# Designing a minibinder against a Streptomyces RidA family protein

Our target is a RidA family protein from an unclassified Streptomyces. The site is a partly hydrophobic helix face, together with the loops around it.

Here is the target sequence: MTARITRISPEQLHRTPGYHHVTVVESGRTAYLAGQCPLDRDGSLVGPDSIERQVDQVVVNALAVLGAVQAQPQHVVRSVIYVRSDDADVLTIAWRRFNSSALGPAFASASTLLGVAQLGFTGQLVEVDLTVALPD

And here is the starting minibinder, 83 residues long: SAAFEAALDEARDKLVDEHGVSEDNADDAVDALRDQYEDDADAILFQAKVEDGDRSFNAVITAQESEDGDGYDYTVHVFENAN

Predicted structure:
């Protein structure tokens, strides 16, 4: 049987810092998660001015949403990380913190990292958008 | 705190009962999580990677301030990592 999720990085493409260039899903249900923001249960921003504390809160929130659909980070098949910054060093900090966290397997699939001018909540520095191939 | 110790007990039980991790390796994970709490009791994310033979797992405790402002509520996540 072909694996349900296959991760492929062709040799002619550059070496990546953890993600795969292609993720293929053969079958099953797909969950599209809302962008996860660094807000607590009351909707208050956690860690103003701290990219690392905001990443940690986004990880907390992403794990909660994955749990709600009985999925795990390894079932994420597409991710986008948005960082409010024009500084590549800030993007690297966010990338490394996400990848070293328990959510890290989510970023082994097809992943995009973007710097953006603004995010939706006042003071928000980071957001993550995840697509999940639900386990059976 | 008593709340954090309860979360440690839950993490241990999930590793052993739900995932079949050996008691010794589950105890090591609990010790690592406890060490992180002792280093920073106000952290919101506590994480231990657990190896048990060829299998590996994450044991995670996340925190939110209690609604009454008297400490933290903790949530436990345990999952097996892909090879």
């Amino acid at each position: 049987m072909t694996a349900r999720i296959t991760r492929i990085s062709p040799e002619q493409l550059h070496r990546t810092p953890g993600y795969h260039h292609v993720t293929v899903v053969e079958s099953g249900r797909t969950a599209y998660l809302a962008g996860q923001c660094p807000l607590d249960r009351d909707g208050s921003l956690v860690g103003p001015d701290s990219i690392e504390r905001q990443v940690d809160q986004v990880v907390v929130n992403a794990l909660a949403v994955l749990g709600a659909v009985q999925a795990q980070p390894q079932h994420v098949v597409r991710s986008v990380i948005y960082v409010r910054s024009d500084d590549a060093d800030v993007l690297t900090i966010a990338w490394r913190r996400f990848n070293s966290s328990a959510l890290g397997p989510a970023f082994a699939s097809a992943s995009t990292l973007l710097g953006v001018a603004q995010l939706g909540f006042t003071g928000q520095l980071v957001e993550v958008d995840l697509t999940v191939a639900l386990p059976d | 705190s008593a709340a954090f110790e309860a979360a440690l007990d839950e993490a241990r039980d999930k590793l052993v009962d739900e995932h079949g991790v050996s008691e010794d390796n589950a105890d090591d994970a609990v010790d690592a999580l406890r060490d992180q709490y002792e280093d920073d009791a106000d952290a919101i994310l506590f994480q231990a990677k657990v190896e048990d033979g060829d299998r590996s797992f994450n044991a995670v405790i996340t925190a939110q301030e209690s609604e009454d402002g008297d400490g933290y509520d903790y949530t436990v996540h345990v999952f097996e990592n892909a090879n």

The binder lays a three-stranded sheet across the site. Its I44, L45, T62 and H77 meet the target helix, while its Q47, Q64 and F79 reach the neighbouring loops. Every structure and binding effect we discuss is a computed estimate that experiments would have to confirm. Each round makes one or more replacements in the binder, starting from the best design so far, which we call the reference.

Round 1. We begin with E80D, shortening a glutamate in the third strand that only grazes target Q72 and Q74. Predicted binding is essentially unchanged, so the starting design remains the reference. The backbone of D80 hydrogen bonds to both glutamines, and binder Q47 gains contacts, but binder N58, F79 and A82 each lose some packing. The gains and losses may simply cancel.

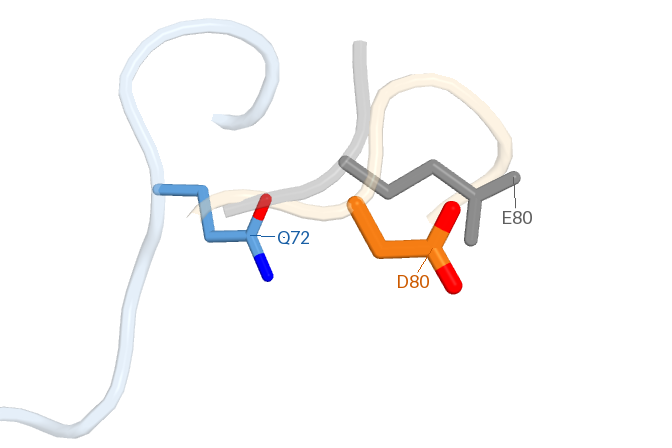
E80D beside target Q72, with the old side chain in gray, the new one in orange and the target in blue. Throughout, dashed lines are the polar contacts of just the one model drawn; only those that persist from model to model count as bonds in the text.

Round 2. Q47H replaces a first-strand glutamine that rests against target S101 and hydrogen bonds to the backbone of target A102. The variant is predicted to bind far worse. No reliable bound arrangement emerges, so we can only infer that a rigid imidazole cannot reproduce the reach and bonding geometry of the flexible amide.

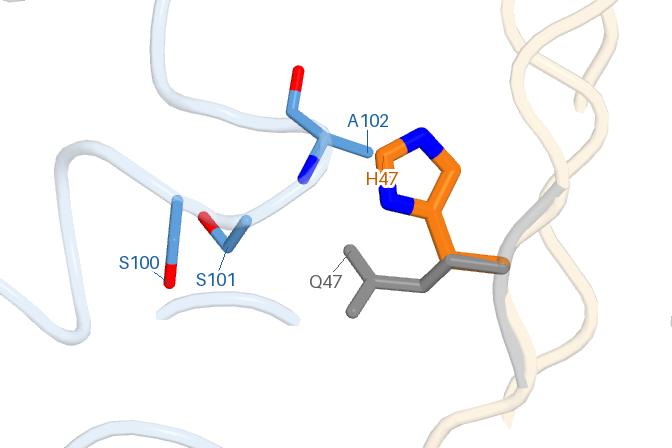
Q47H, superimposed on the reference pose, near target S100, S101 and A102.

Round 3. In the second strand, Q64L puts leucine in place of a glutamine that lies against target R41. Predicted binding is reduced, and the binder's placement becomes uncertain. Leucine has no polar group to offer this charged loop, which may be why it suits the spot less well.

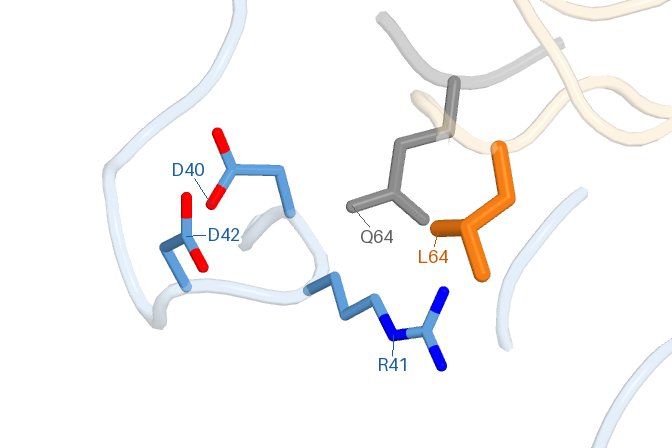
Q64L next to target D40, R41 and D42.

Round 4. V60F enlarges a second-strand valine of the binder that touches target A102. This design underperforms by a wide margin in silico, with no dependable model of the complex. A plausible reading is that the space between the sheet and the target loop accommodates valine but is too tight for a phenyl ring.

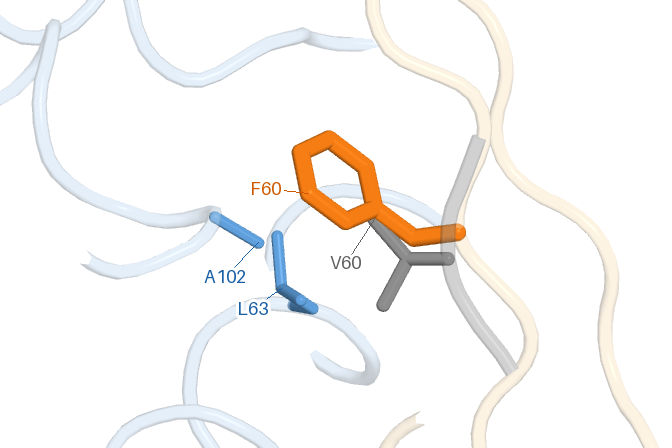
Binder V60F with target L63 and A102.

Round 5. Now a combination, Q64E+F79H+E80P+N81Q. In the reference, binder Q64 meets target R41, and binder F79 covers target Q72, P73 and A102. Binder E80 and N81 make only glancing contact around target Q74. Predicted binding is greatly reduced, and no clear docking arrangement remains. Proline could disturb the third strand, and histidine offers less hydrophobic surface than phenylalanine, but we cannot assign the loss to any one replacement.

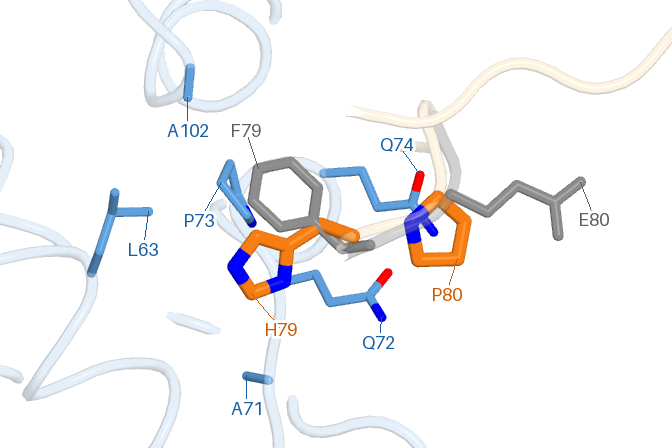
F79H+E80P, overlaid on the reference pose, with target L63, Q72, P73, Q74 and A102.

Round 6. L45Q changes a first-strand leucine that nestles against D56, V59 and V60 on the target helix. The result is predicted to bind far worse, and its position on the target is unresolved. Leucine is a natural partner for the two valines, whereas an amide buried there would probably shed water without finding hydrogen bonds in return.

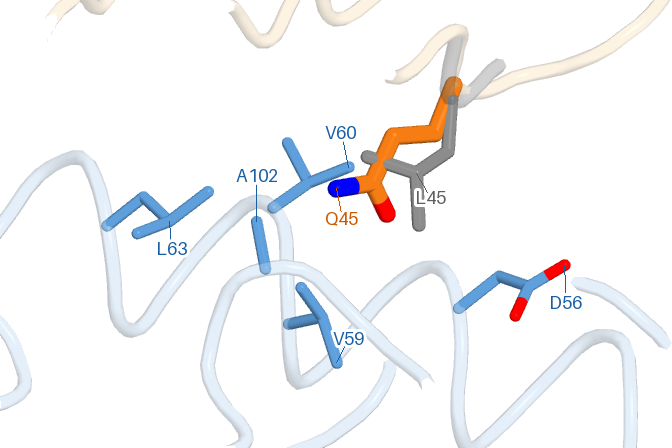
L45Q, placed on the reference pose, facing target D56, V59 and V60.

Round 7. Next comes L45Y+V60L+E67R+A82G. Binder L45 sits on the target helix, and binder V60 touches target A102. In the binder's loops, E67 skims target R41, while A82 contacts target Q74 through packing and a backbone hydrogen bond. The combination underperforms badly in silico and yields no trustworthy complex. Crowding by tyrosine or leucine, repulsion between arginines and a looser tail are all possible, and this round cannot separate them.

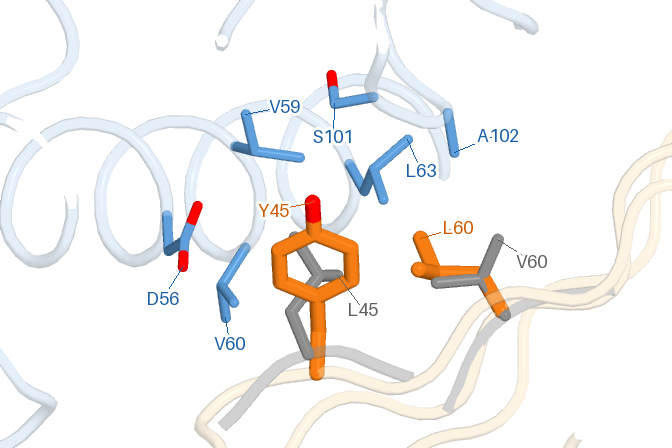
Binder L45Y+V60L, superimposed on the reference pose, with target D56, V59, V60, L63 and A102.

Round 8. Still working from the starting design, we take F79W, enlarging the third-strand ring that covers target Q72, P73 and A102. Predicted binding is improved, and this becomes the reference. Tryptophan keeps those partners, reaches target L63 and hydrogen bonds to target Q74, although binder N58 loses its packing against target A102. The broader indole probably fills this patch more completely.

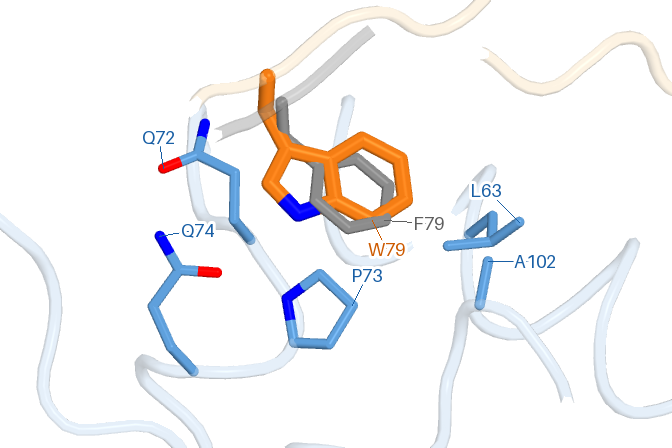
F79W among target L63, Q72, P73, Q74 and A102.

Round 9. N58W replaces a second-strand asparagine that now only brushes target A102. The variant outperforms the reference in silico, so we carry it forward. W58 lies against both S101 and A102 of the target, apparently spanning a gap that asparagine leaves open. Compare binder position 60, near the same alanine: whether an aromatic ring helps seems to depend on where it approaches from.

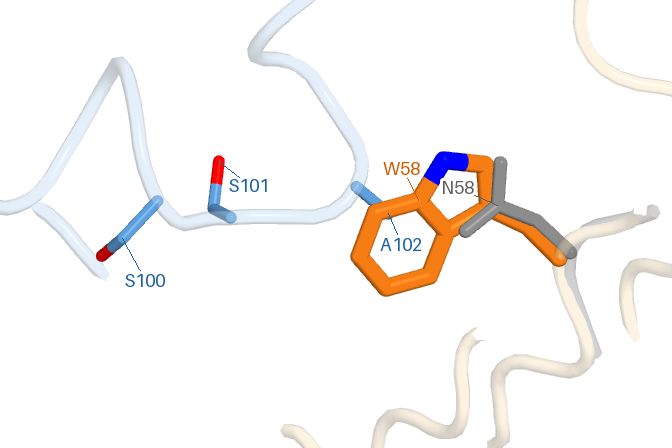
N58W alongside target S100, S101 and A102.

Round 10. W79R exchanges the indole that contacts target L63, Q72, P73, Q74 and A102 for a long, positively charged side chain. Predicted binding falls sharply, and tryptophan stays. Arginine still touches target Q72 and P73 and hydrogen bonds to the backbone of target A102, but it gives up the packing against L63 and A102 and the bond to Q74. Binder Q64 and E80 lose contacts too. The new hydrogen bond seems a poor trade for broad aromatic cover.

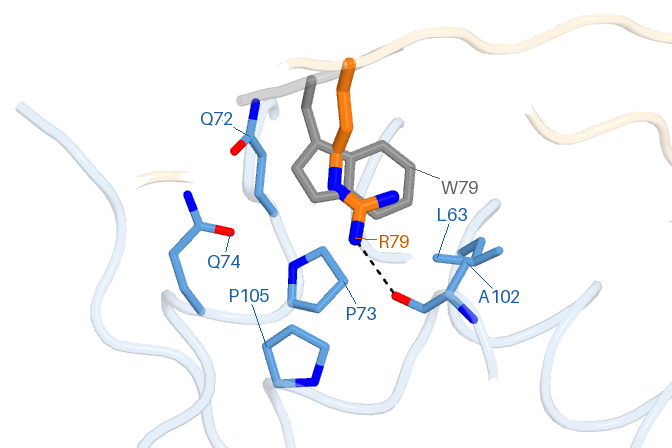
W79R with target L63, Q72, P73, Q74 and A102.

Round 11. I44V trims a methyl group from a binder loop residue that leans on target D56, Q57 and V60. This design is predicted to bind better and takes over as the reference. Valine retains target D56 and V60 while letting go of Q57. The contacts alone do not explain the gain, though the smaller side chain may sit more comfortably against the helix.

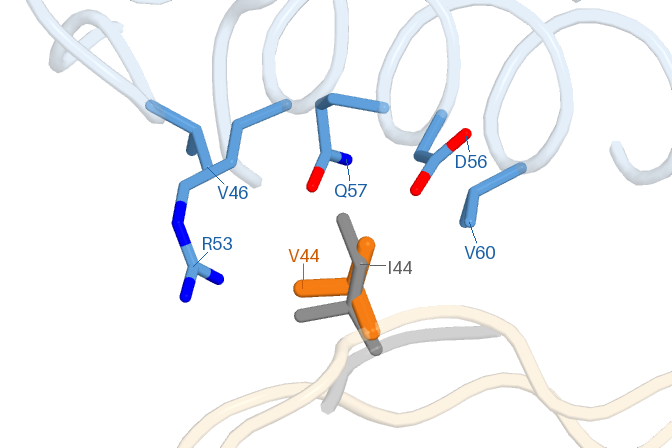
I44V against target D56, Q57 and V60.

Round 12. Consider Y37L+D54S+E65P+H77Y. Binder Y37 in the second helix, D54 in a loop and E65 in the second strand have no lasting contact with the target, while H77 in the third strand touches target L63. Predicted binding is improved, and all four replacements enter the reference. P65 now rests against target D40, with a backbone hydrogen bond to target R41. Y77 keeps the contact with target L63, and L37 and S54 remain outside the interface. Nearby, binder Q64 gains hydrogen bonds to target N61 and the backbone of target R41, and that arginine's salt bridge passes from binder E67 to binder D73. A better organized polar network is a reasonable explanation, but no single replacement can take the credit.

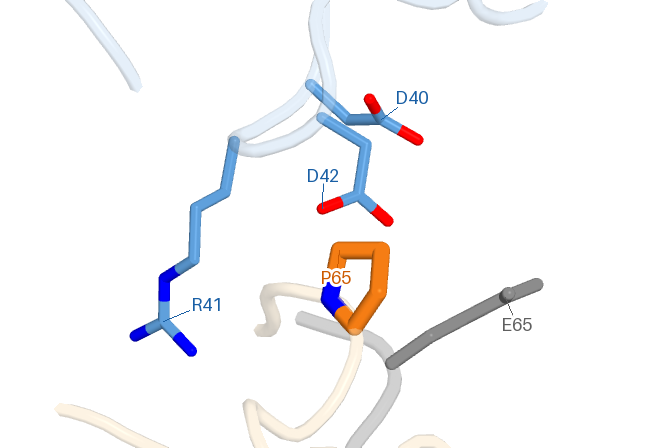
E65P beside target D40, R41 and D42.

Round 13. With L45A, we cut back the leucine that sits against target D56, V59 and V60. The variant is predicted to bind much worse, and we keep leucine. Alanine hardly reaches target D56 and V60 and loses V59, probably leaving a hollow in the interface. Together with L45Q, this suggests that the position needs both bulk and hydrophobic character.

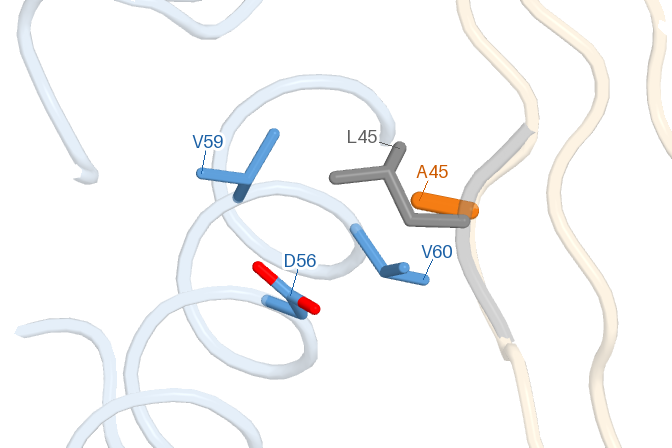
L45A opposite target D56, V59 and V60.

Round 14. Here we have K14Q+V44L+E67D+W79F. Binder K14, in the first helix, has no persistent target partner. Binder V44 touches target D56 and V60, binder E67 lies against target R41, and binder W79 at this stage covers target Q72, P73 and A102. The set strongly underperforms in silico and is dropped. L44 makes only faint contact, F79 keeps the tryptophan's partners, and Q14 stays clear of the target. D67 forms a salt bridge with target R41, yet binder Q64 loses its hold on target R41 and N61. Earlier rounds cast suspicion on positions 44 and 79, and the disrupted polar network may add to the cost.

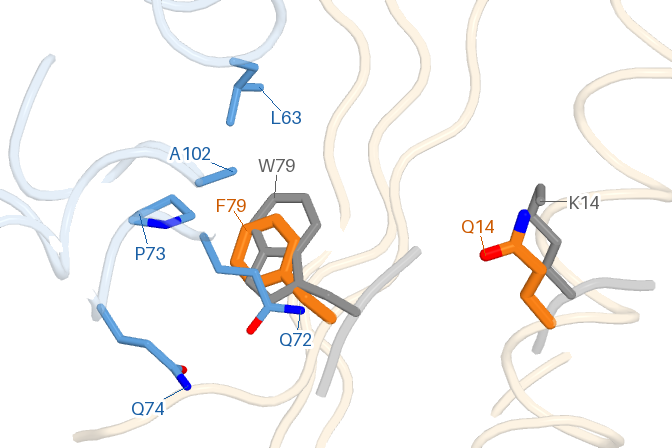
The variant carrying W79F and K14Q, with target L63, Q72, P73, Q74 and A102.

Round 15. D40A removes a carboxylate from a binder loop, where it forms a salt bridge with target R53. Predicted binding is reduced, so the aspartate is retained. Alanine makes no stable contact, and binder D42 pairs with the arginine instead. That substitute bridge apparently does not make up for the original, perhaps because the loop must adjust to form it.

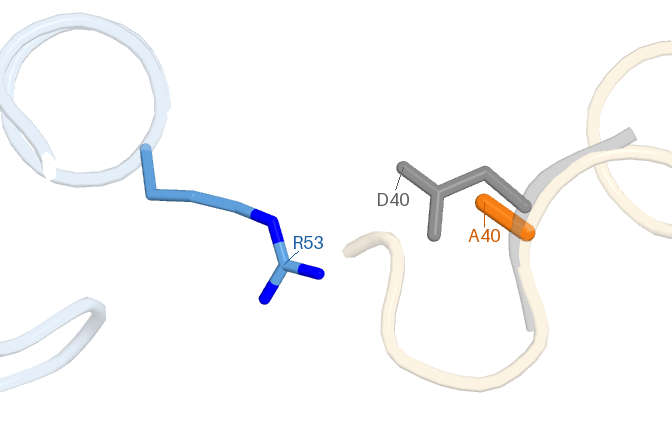
Binder D40A near target R53.

Round 16. Near the binder's C terminus, A82R lengthens an alanine that touches target Q74. The variant performs about the same in silico, and the reference stands. Arginine makes only slight contact with that glutamine, suggesting that side-chain packing at this edge contributes little.

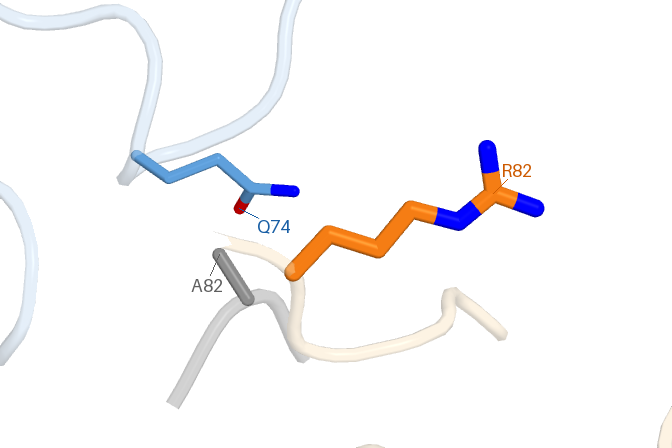
A82R next to target Q74.

Round 17. W79Q puts a neutral amide in place of the ring covering target Q72, P73 and A102. This design is predicted to bind worse and is set aside. Glutamine finds no consistent partner, and binder A82 also loses its packing against target Q74. As with arginine, the likely cost is the missing aromatic surface.

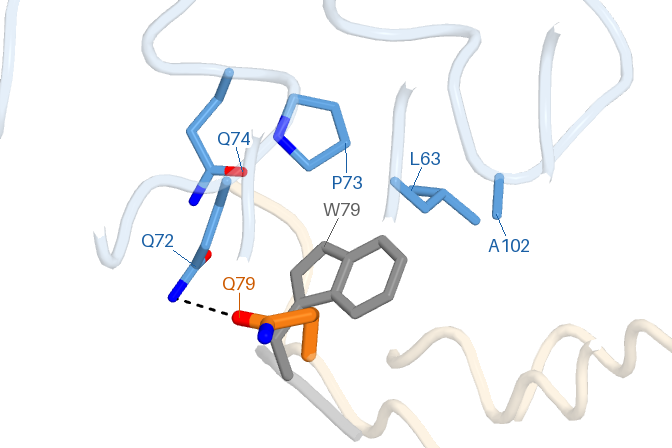
W79Q among target L63, Q72, P73, Q74 and A102.

The best design overall is therefore the reference from round 12, carrying Y37L+I44V+D54S+N58W+E65P+H77Y+F79W. It is predicted to bind far better than the starting design, and its interface is modelled with confidence.

Here is its sequence: SAAFEAALDEARDKLVDEHGVSEDNADDAVDALRDQLEDDADAVLFQAKVEDGSRSFWAVITAQPSEDGDGYDYTVYVWENAN

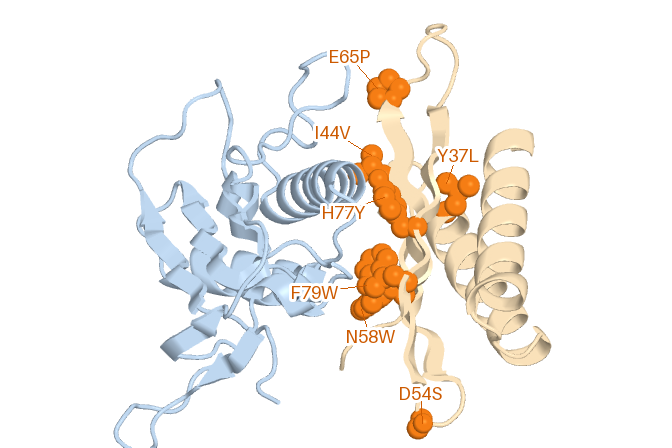
The whole final complex, with the target in pale blue, the binder in pale orange and the side chains that differ from the start as orange spheres.

So what does this target want from a binder? Against its helix, the predictions favor closely fitted aliphatic side chains: leucine at binder position 45, over target V59 and V60, and a compact valine at binder position 44. At the loops they favor broad aromatic rings, with binder W79 over target Q72, P73 and A102, and binder W58 against target S101 and A102.

Around that packing, they favor polar partners: glutamine at binder position 47 for the backbone of target A102, glutamine at 64 for target R41 and N61, and aspartate at 40 for target R53. Binder P65 and Y77 belong to the favored interface too, though their support comes only from a combined change.

The predictions argue against making binder position 45 small or polar, trading the ring at 79 for a polar or charged chain, putting a bulky ring at 60, and giving up the amides at 47 and 64 or the acid at 40. They also caution against trusting a new hydrogen bond or salt bridge when it comes at the expense of existing packing.